# Fitting a helical minibinder to a DUF306 protein

The target is a DUF306 domain-containing protein from Alphaproteobacteria: MKRRSLLLALLLAACAQTTAPAPGPATSYLAGTSWLRIDDENANPHGALLEFTDDGASGYTGCNRWFASVTHNGEALRFGAIGMTRMACPTLMQRDTERNFLAVLEATRYGHYDQEALVLLDAQQTVIARFNRN

The starting design is a 68-residue minibinder: MSLEERADEALRRLAEEYGHSSVFGEMDFEERAMFAMAYLRRRGIGEDLSEDELFELVKKLLERMRAQ

Co-folded model of the target and the binder:
Amino acid sequence: MKRRSLLLALLLAACAQTTAPAPGPATSYLAGTSWLRIDDENANPHGALLEFTDDGASGYTGCNRWFASVTHNGEALRFGAIGMTRMACPTLMQRDTERNFLAVLEATRYGHYDQEALVLLDAQQTVIARFNRN
Amino acid sequence: MSLEERADEALRRLAEEYGHSSVFGEMDFEERAMFAMAYLRRRGIGEDLSEDELFELVKKLLERMRAQ
């Protein structure tokens, strides 16, 4: 009943932890930038817009003005609860644009640049929106 | 703090957070008042007021901030 204690201690140290995501260029330069959505054909006439501040974001859904807090760490990017004006949308197309854009904000878990575009991704790292610099 | 004082403090914070953004700069006064009303509701301010009453309070406070 002797003794494997030293091997056990070494193994525990080796399995410690995943490193935190490194800060990425996509989120470190977002404050003060403004973005127009380009991957939704209905959004072009309605101008769905995402702008970042130091700790938050705001913009236009295609119908209403919106704002939210933002948390980011490297490429990890998440919008908080969305505050929004309550204008009636004049057309079904604007209503659909707004619904689609809000769904993107709610689903976003990552963001990065692809050349000059901002790309947002869901938890499965599937691209869910693309934006050009406004 | 009174309702008006809480609303005034929150609107000064709104101006600090969003007042220099291009989005906010494109809004006319009524859009800014609607945006500000949404901001107050998000913070739980003015829950006892109707939408019309809160909108009128917000417009009053925004006019006062511009005069300063």

The site spans several target strands and neighboring loops. Target Phe67 offers an aromatic surface, around which the binder gathers Tyr18 from helix 1 and Phe35, Ala38, Tyr39 and Arg42 from helix 3. Binder helix 2 meets target Glu51, while target Arg65 and Arg86 form salt bridges with binder glutamates.

Every structure and binding outcome here is a computational prediction, not a measurement. Each mutant is made from, and compared with, the working design, meaning the best so far.

## The surface around target Phe67, Arg65 and Glu51

In silico, Glu31Leu, Phe35Arg and Arg42Gln together should sharply lower affinity. Binder Glu31 ordinarily pairs with target Arg65, Phe35 rests against Arg65 and Phe67, and Arg42 lies on Phe67 and Gly83. The mutant cannot be placed reliably, perhaps because it removes a negative charge and adds a positive one beside target Arg65.

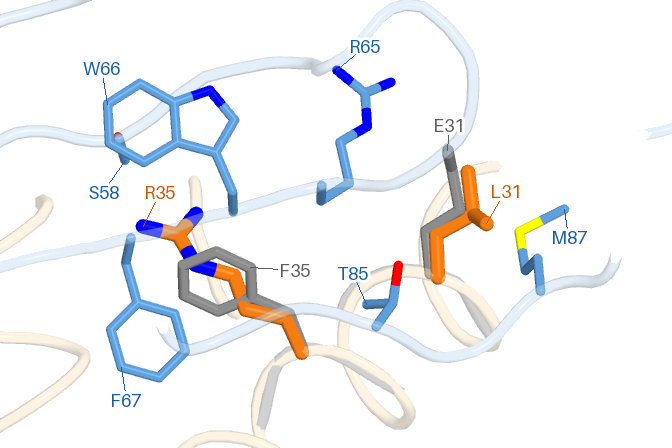
Phe35Arg and Glu31Leu overlaid on the earlier pose near target Arg65 and Phe67, with old side chains gray, new ones orange and target residues blue. Here and below, any dashes link polar atoms that lie close in one sampled model; some don't hold up in repeat predictions, and the text doesn't count them.

With Tyr18His, Val23Leu and Glu31Pro, predicted engagement fades badly, and no clear binding arrangement emerges. Histidine offers a smaller, more polar ring where binder Tyr18 covers target Thr53, Ser58 and Phe67. Proline cannot keep the salt bridge to target Arg65 and may also disturb helix 3.

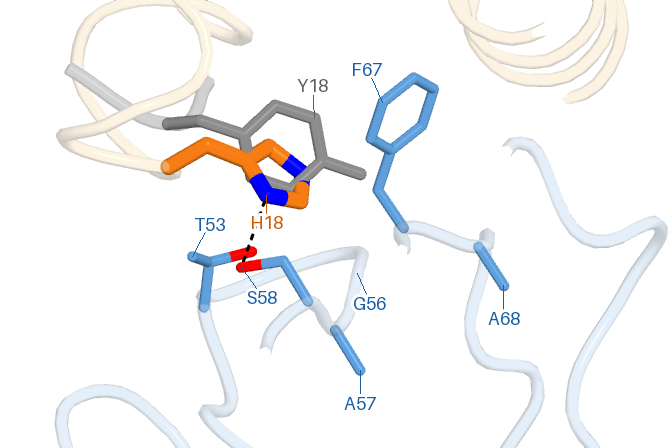
Tyr18His beside target Thr53, Ser58 and Phe67.

For the Ser22Ile, Val23Phe and Glu31Gln mutant, computed binding strength shrinks greatly. Binder Ser22 and Val23 normally hydrogen-bond to target Glu51. Isoleucine lacks serine's hydroxyl, phenylalanine may crowd this close approach, and glutamine neutralizes the partner of target Arg65, though the mutant's position is too uncertain to confirm a cause.

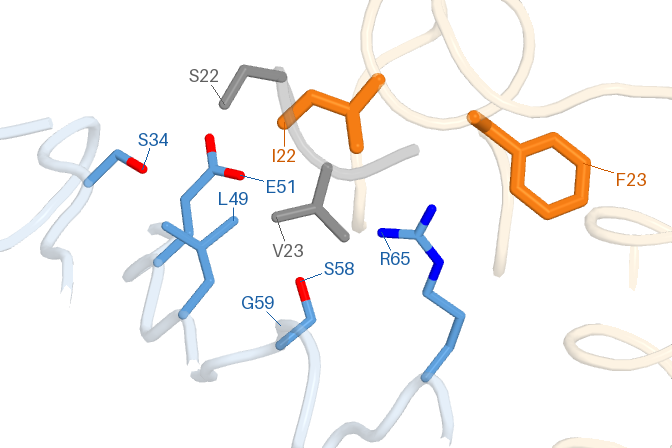
Val23Phe and Ser22Ile overlaid on the earlier pose near target Leu49, Glu51 and Gly59.

When introduced into this binder, Tyr18Ile, Glu31Pro and Tyr39Phe are predicted to impair binding severely. Both binder tyrosines touch target Phe67; one now loses its ring and the other its hydroxyl. With the glutamate facing target Arg65 also gone, and no dependable complex to inspect, the blame cannot be divided.

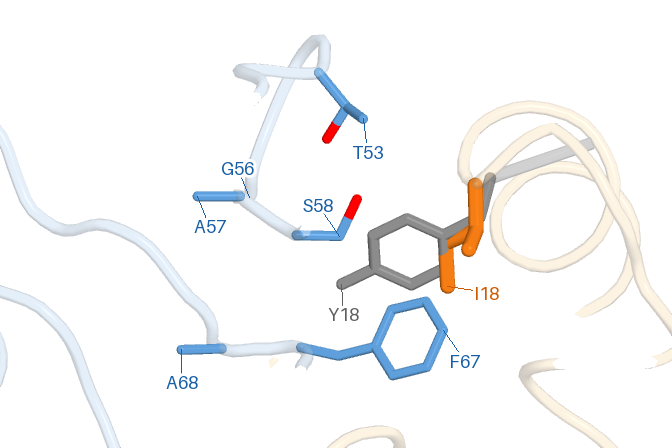
Tyr18Ile next to target Thr53, Ser58 and Phe67.

In silico, Val23Arg, Met27Asp and Arg41Ile should cut affinity steeply. Binder Val23 nestles against target Leu49, Glu51 and Gly59, while Met27 leans on target Arg65 and Arg41 on target Arg86. The mutant finds no convincing fit, possibly because a long, charged arginine suits valine's compact space poorly.

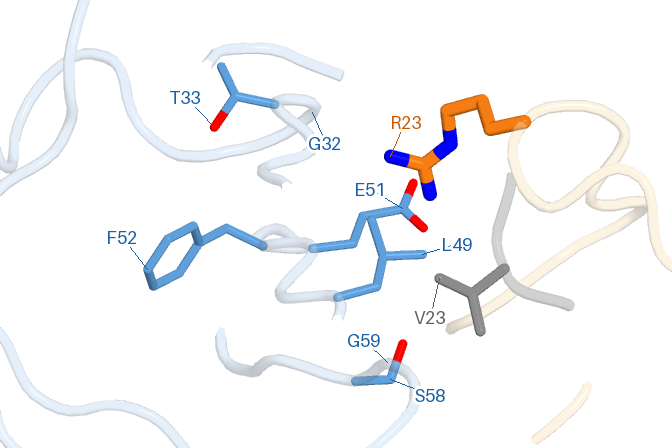
Val23Arg overlaid on the earlier pose among target Leu49, Glu51 and Gly59.

## Helix 3 and the flanking charges

Modelled engagement fades markedly with Tyr18Gln, Phe35Tyr and Arg42Lys. All three original binder residues touch target Phe67. Removing one ring and adding a hydroxyl to another may make this cluster too polar, although the new contacts cannot be established.

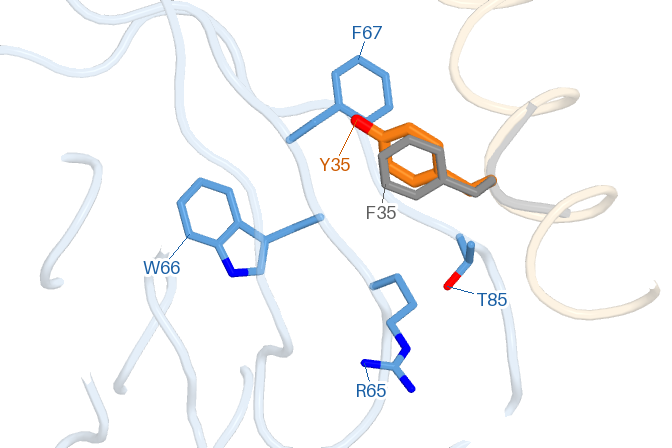
Phe35Tyr overlaid on the earlier pose by target Arg65, Trp66, Phe67 and Thr85.

For Glu26Asp, Phe35Tyr and Arg42Glu, expected binding strength shrinks drastically, leaving no trustworthy placement. Binder Glu26 only grazes target Arg65, so the likelier causes are the added hydroxyl at position 35 and the charge reversal at 42, both beside target Phe67.

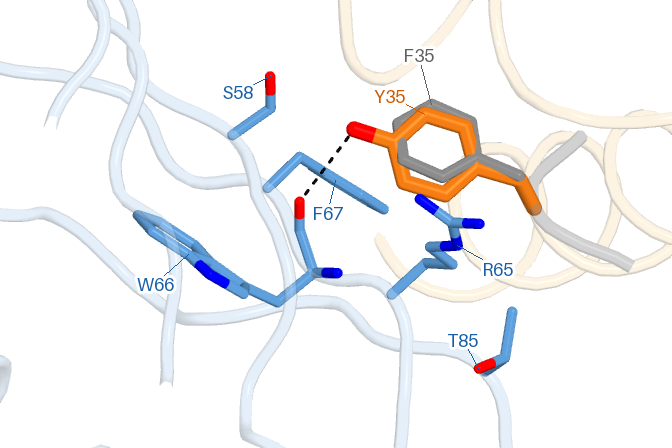
Phe35Tyr with target Ser58, Arg65, Trp66 and Phe67.

Introducing Glu17Gln, Val23Glu and Glu26Asp greatly impairs predicted binding. Binder Glu17 and Glu26 merely brush the target, whereas Val23 sits directly against target Glu51. A glutamate there could repel that acid, though the mutant gives no reliable structure to check.

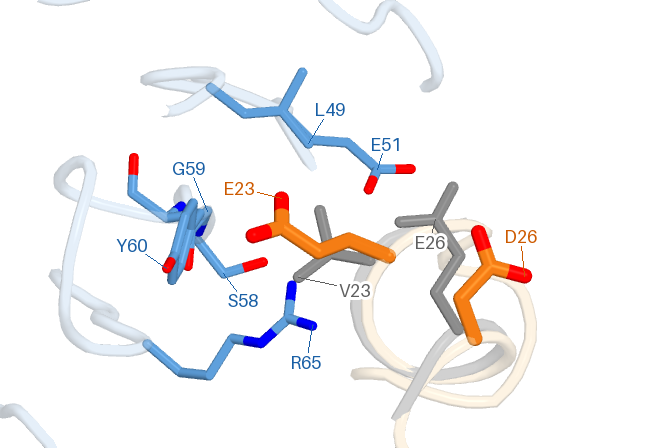
Val23Glu and Glu26Asp overlaid on the earlier pose near target Leu49, Glu51 and Arg65.

In silico, Glu30Asn, Phe35Tyr and Arg42Glu should lower affinity a great deal. The binder's placement is again unresolved. Its Glu30 has no lasting target contact, so suspicion returns to the paired swaps beside target Phe67.

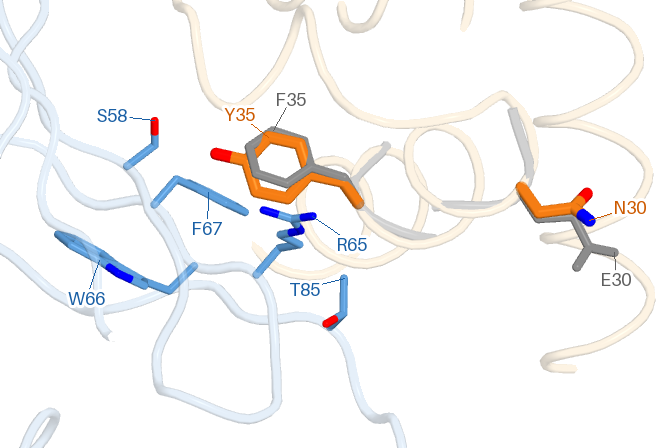
Phe35Tyr and Glu30Asn overlaid on the earlier pose, with target Arg65, Phe67 and Thr85.

The Tyr18Met, Phe35Tyr and Glu51Asn mutant's engagement is expected to fade strongly. The binder's own Glu51, on helix 4, normally forms a salt bridge with target Arg86, which neutral asparagine cannot preserve. Two rings that meet target Phe67 change as well, and no well-defined complex results.

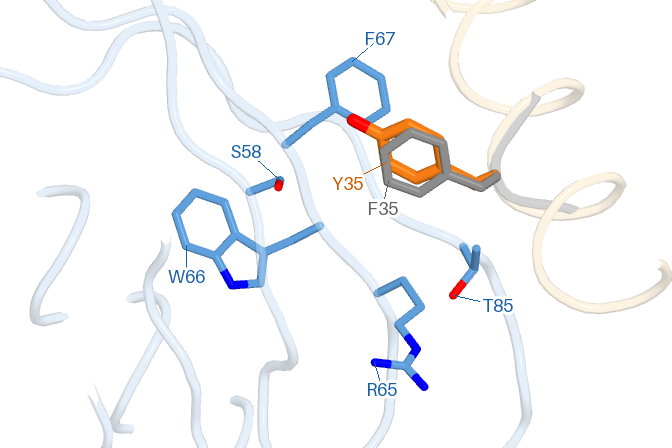
Phe35Tyr overlaid on the earlier pose beside target Ser58, Arg65 and Phe67.

With Glu26Asp, Phe35Leu and Glu51Tyr, computed binding strength drops steeply, and the fit is uncertain. Leucine keeps binder position 35 hydrophobic but has no flat face to lay against target Arg65 and Phe67. Shape may therefore matter, but so may removing the charged partner of target Arg86. The starting sequence remains the working design.

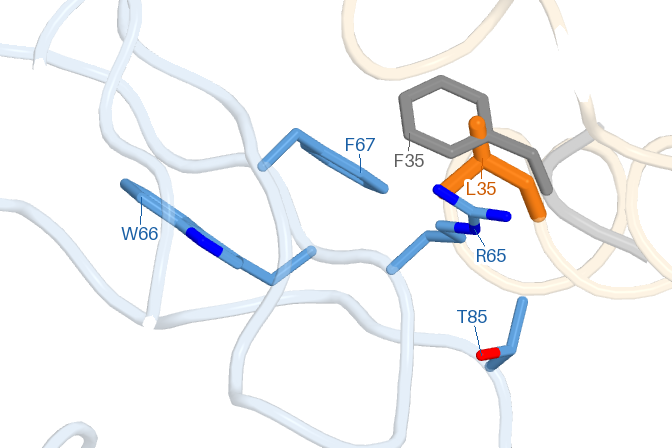
Phe35Leu near target Arg65, Trp66, Phe67 and Thr85.

## The loop after helix 1 and the edge at target Thr85

When introduced together, His20Glu, Ser21Thr and Met34Glu greatly improve predicted binding. Binder Ser21 only skims target Glu51 and Ser58, but threonine, with its extra methyl group, settles against Glu51. Binder Glu34 keeps methionine's contact with target Thr85 while losing Met87 in this model, and position 20 makes no steady contact before or after.

Snugger loop packing may help, but the contacts do not fully explain so large a gain, and no swap is isolated. All three enter the working design.

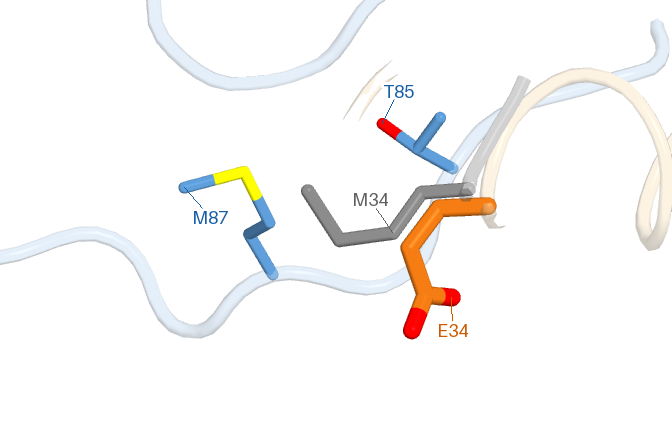
Met34Glu beside target Thr85 and Met87.

In silico, Gly19Asp, Thr21Ser and Phe35Tyr should reduce affinity sharply. Binder Gly19 has no regular target contact, but its flexibility may help the loop turn, and serine removes the methyl group from a residue resting on target Glu51. Without a credible bound structure, neither effect can be separated from the hydroxyl at position 35.

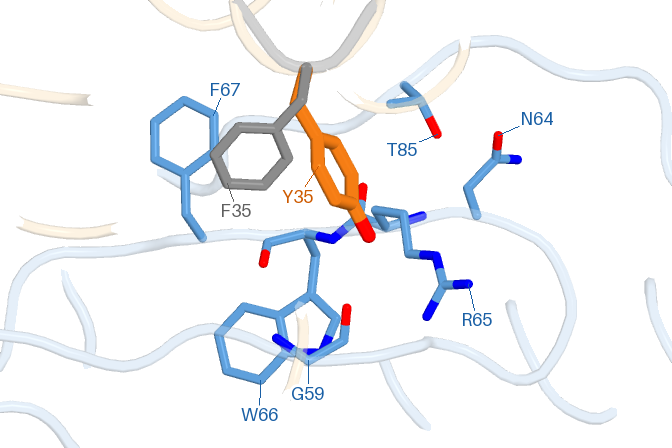
Phe35Tyr overlaid on the earlier pose near target Asn64, Arg65, Trp66 and Phe67.

## The aromatic cluster and the end of helix 1

With Glu17Ile, Phe35Tyr and Arg42Lys, predicted engagement fades dramatically. Binder Tyr35 keeps target Arg65 and Phe67, adds Trp66 and Thr85, and hydrogen-bonds to the Trp66 backbone. Ile17 gains a backbone hydrogen bond to target Thr53, and Lys42 bonds to the backbone of target Ala81 where arginine bonds to that of Ile82. Binder Arg13 even gains a salt bridge to target Asp55.

Meanwhile, binder Tyr18 trades target Thr53 for Gly56, and Val23 trades its packing against target Glu51 for Arg65. The binder may be shifting into a poorer fit, so new contacts alone are no evidence of improvement.

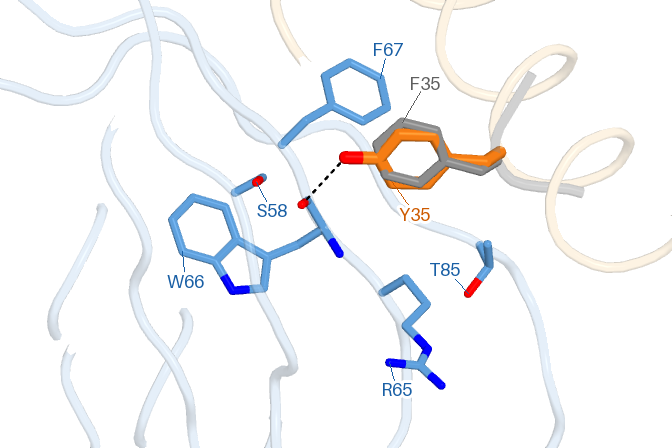
Phe35Tyr among target Arg65, Trp66, Phe67 and Thr85.

For Tyr18Phe, Glu26Gln and Arg42Lys, modelled binding strength grows. Binder Phe18 still covers target Thr53, Ser58 and Phe67, giving up tyrosine's hydrogen bond to the Ala68 backbone. Lys42 likewise keeps target Phe67 and Ala81 without arginine's bond to Ile82, and Gln26 lightly brushes target Leu49 and Arg65.

Those hydrogen bonds appear dispensable, perhaps because they scarcely repay the cost of removing polar groups from water. The contacts do not reveal which swap helps, and all three are carried forward.

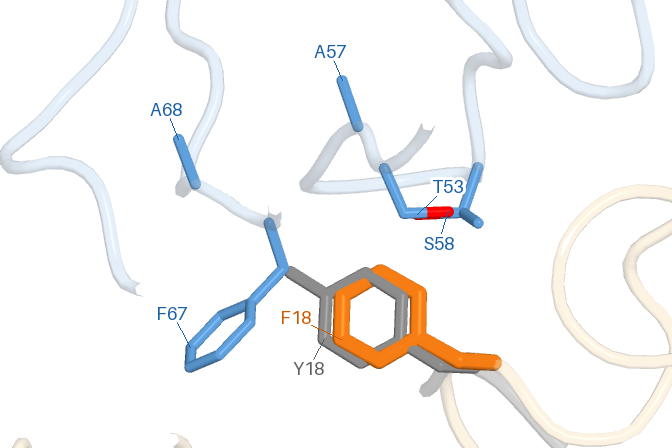
Tyr18Phe with target Thr53, Ser58, Phe67 and Ala68.

Adding Ser22Thr, Ala38Tyr and Tyr39Phe is predicted to impair binding heavily, with no settled arrangement on the target. Small binder Ala38 tucks against target Phe67 and Met84, where tyrosine may not fit. Threonine could also disturb the hydrogen bonding to target Glu51, and the role of Tyr39's hydroxyl remains unclear.

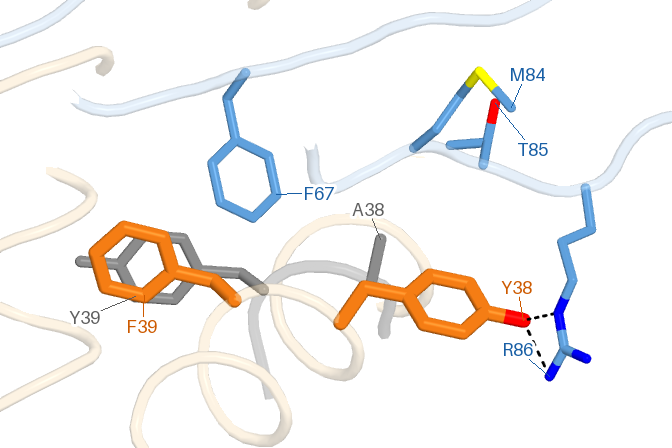
Ala38Tyr and Tyr39Phe near target Phe67, Met84, Thr85 and Arg86.

In silico, Glu17His, Thr21Lys and Glu34Met should lower affinity substantially. Binder Glu17 only grazes target Thr53, Asp55 and Gly56, while Thr21 meets target Glu51 and Glu34 now rests on both Thr85 and Met87. The mutant's contacts are unresolved, but the result is consistent with Thr21, Glu34 or both contributing to the earlier gain.

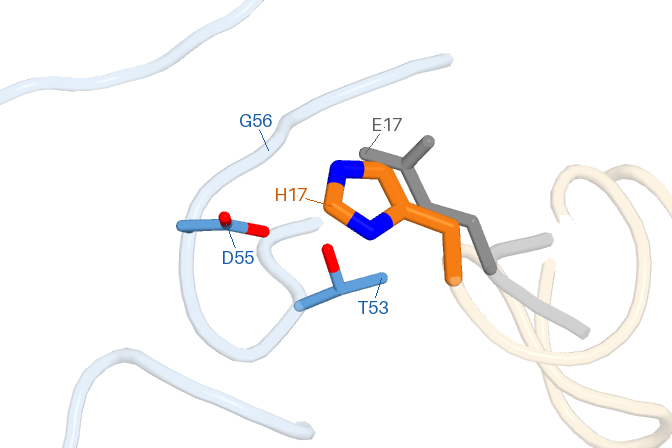
Glu17His beside target Thr53, Asp55 and Gly56.

The Glu17Asp, Phe18Trp and Gln26Leu mutant's computed engagement fades severely. Binder positions 17 and 26 touch the target only lightly, whereas Phe18 lies against target Thr53, Ser58 and Phe67. Tryptophan may be too bulky there, although no firm placement is available to show it.

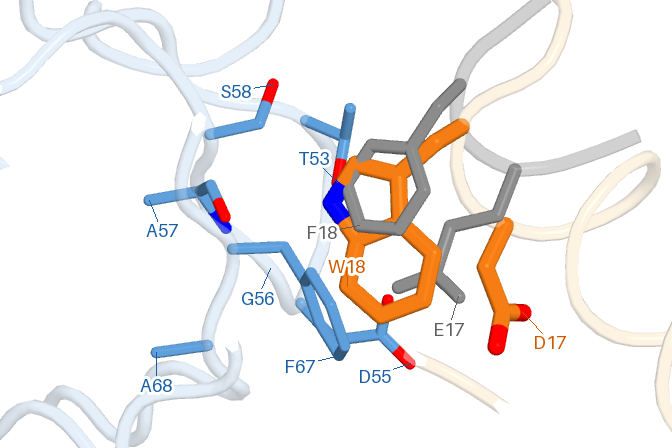
Phe18Trp and Glu17Asp near target Thr53, Asp55, Ser58 and Phe67.

## The whole interface

The best design carries Tyr18Phe, His20Glu, Ser21Thr, Glu26Gln, Met34Glu and Arg42Lys. Its interface is confidently modelled, and its predicted binding is far better than that of the starting design.

Its sequence is: MSLEERADEALRRLAEEFGETSVFGQMDFEERAEFAMAYLRKRGIGEDLSEDELFELVKKLLERMRAQ

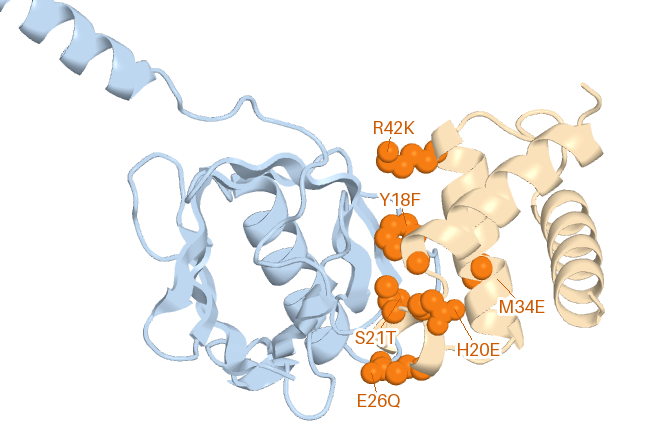
The final complex, with the target pale blue, the binder pale orange and side chains that differ from the start as orange spheres.

The predictions favor a closely fitted, largely nonpolar cluster around target Phe67: phenylalanines at binder positions 18 and 35, a small Ala38, the Tyr39 ring and a long, positive side chain such as Lys42. At target Glu51, they favor compact binder residues, with Thr21 for packing, Ser22 for hydrogen bonding and Val23 for packing and a backbone hydrogen bond. Binder Met27 and negatively charged Glu31 meet target Arg65, Glu34 lies against target Thr85 and Met87, and Arg41 rests on target Arg86 despite their like charges.

Because the swaps come in groups, the warnings about single positions are inferences. The predictions disfavor mutants with larger or charged residues at binder position 23, bulk at 38, a nonaromatic residue, histidine or tryptophan at 18, or loss of the original charge at 31 or 42. Most persistently, they disfavor those with tyrosine at 35, even when it gains a hydrogen bond, which suggests that this part of the target prefers a plain phenyl ring.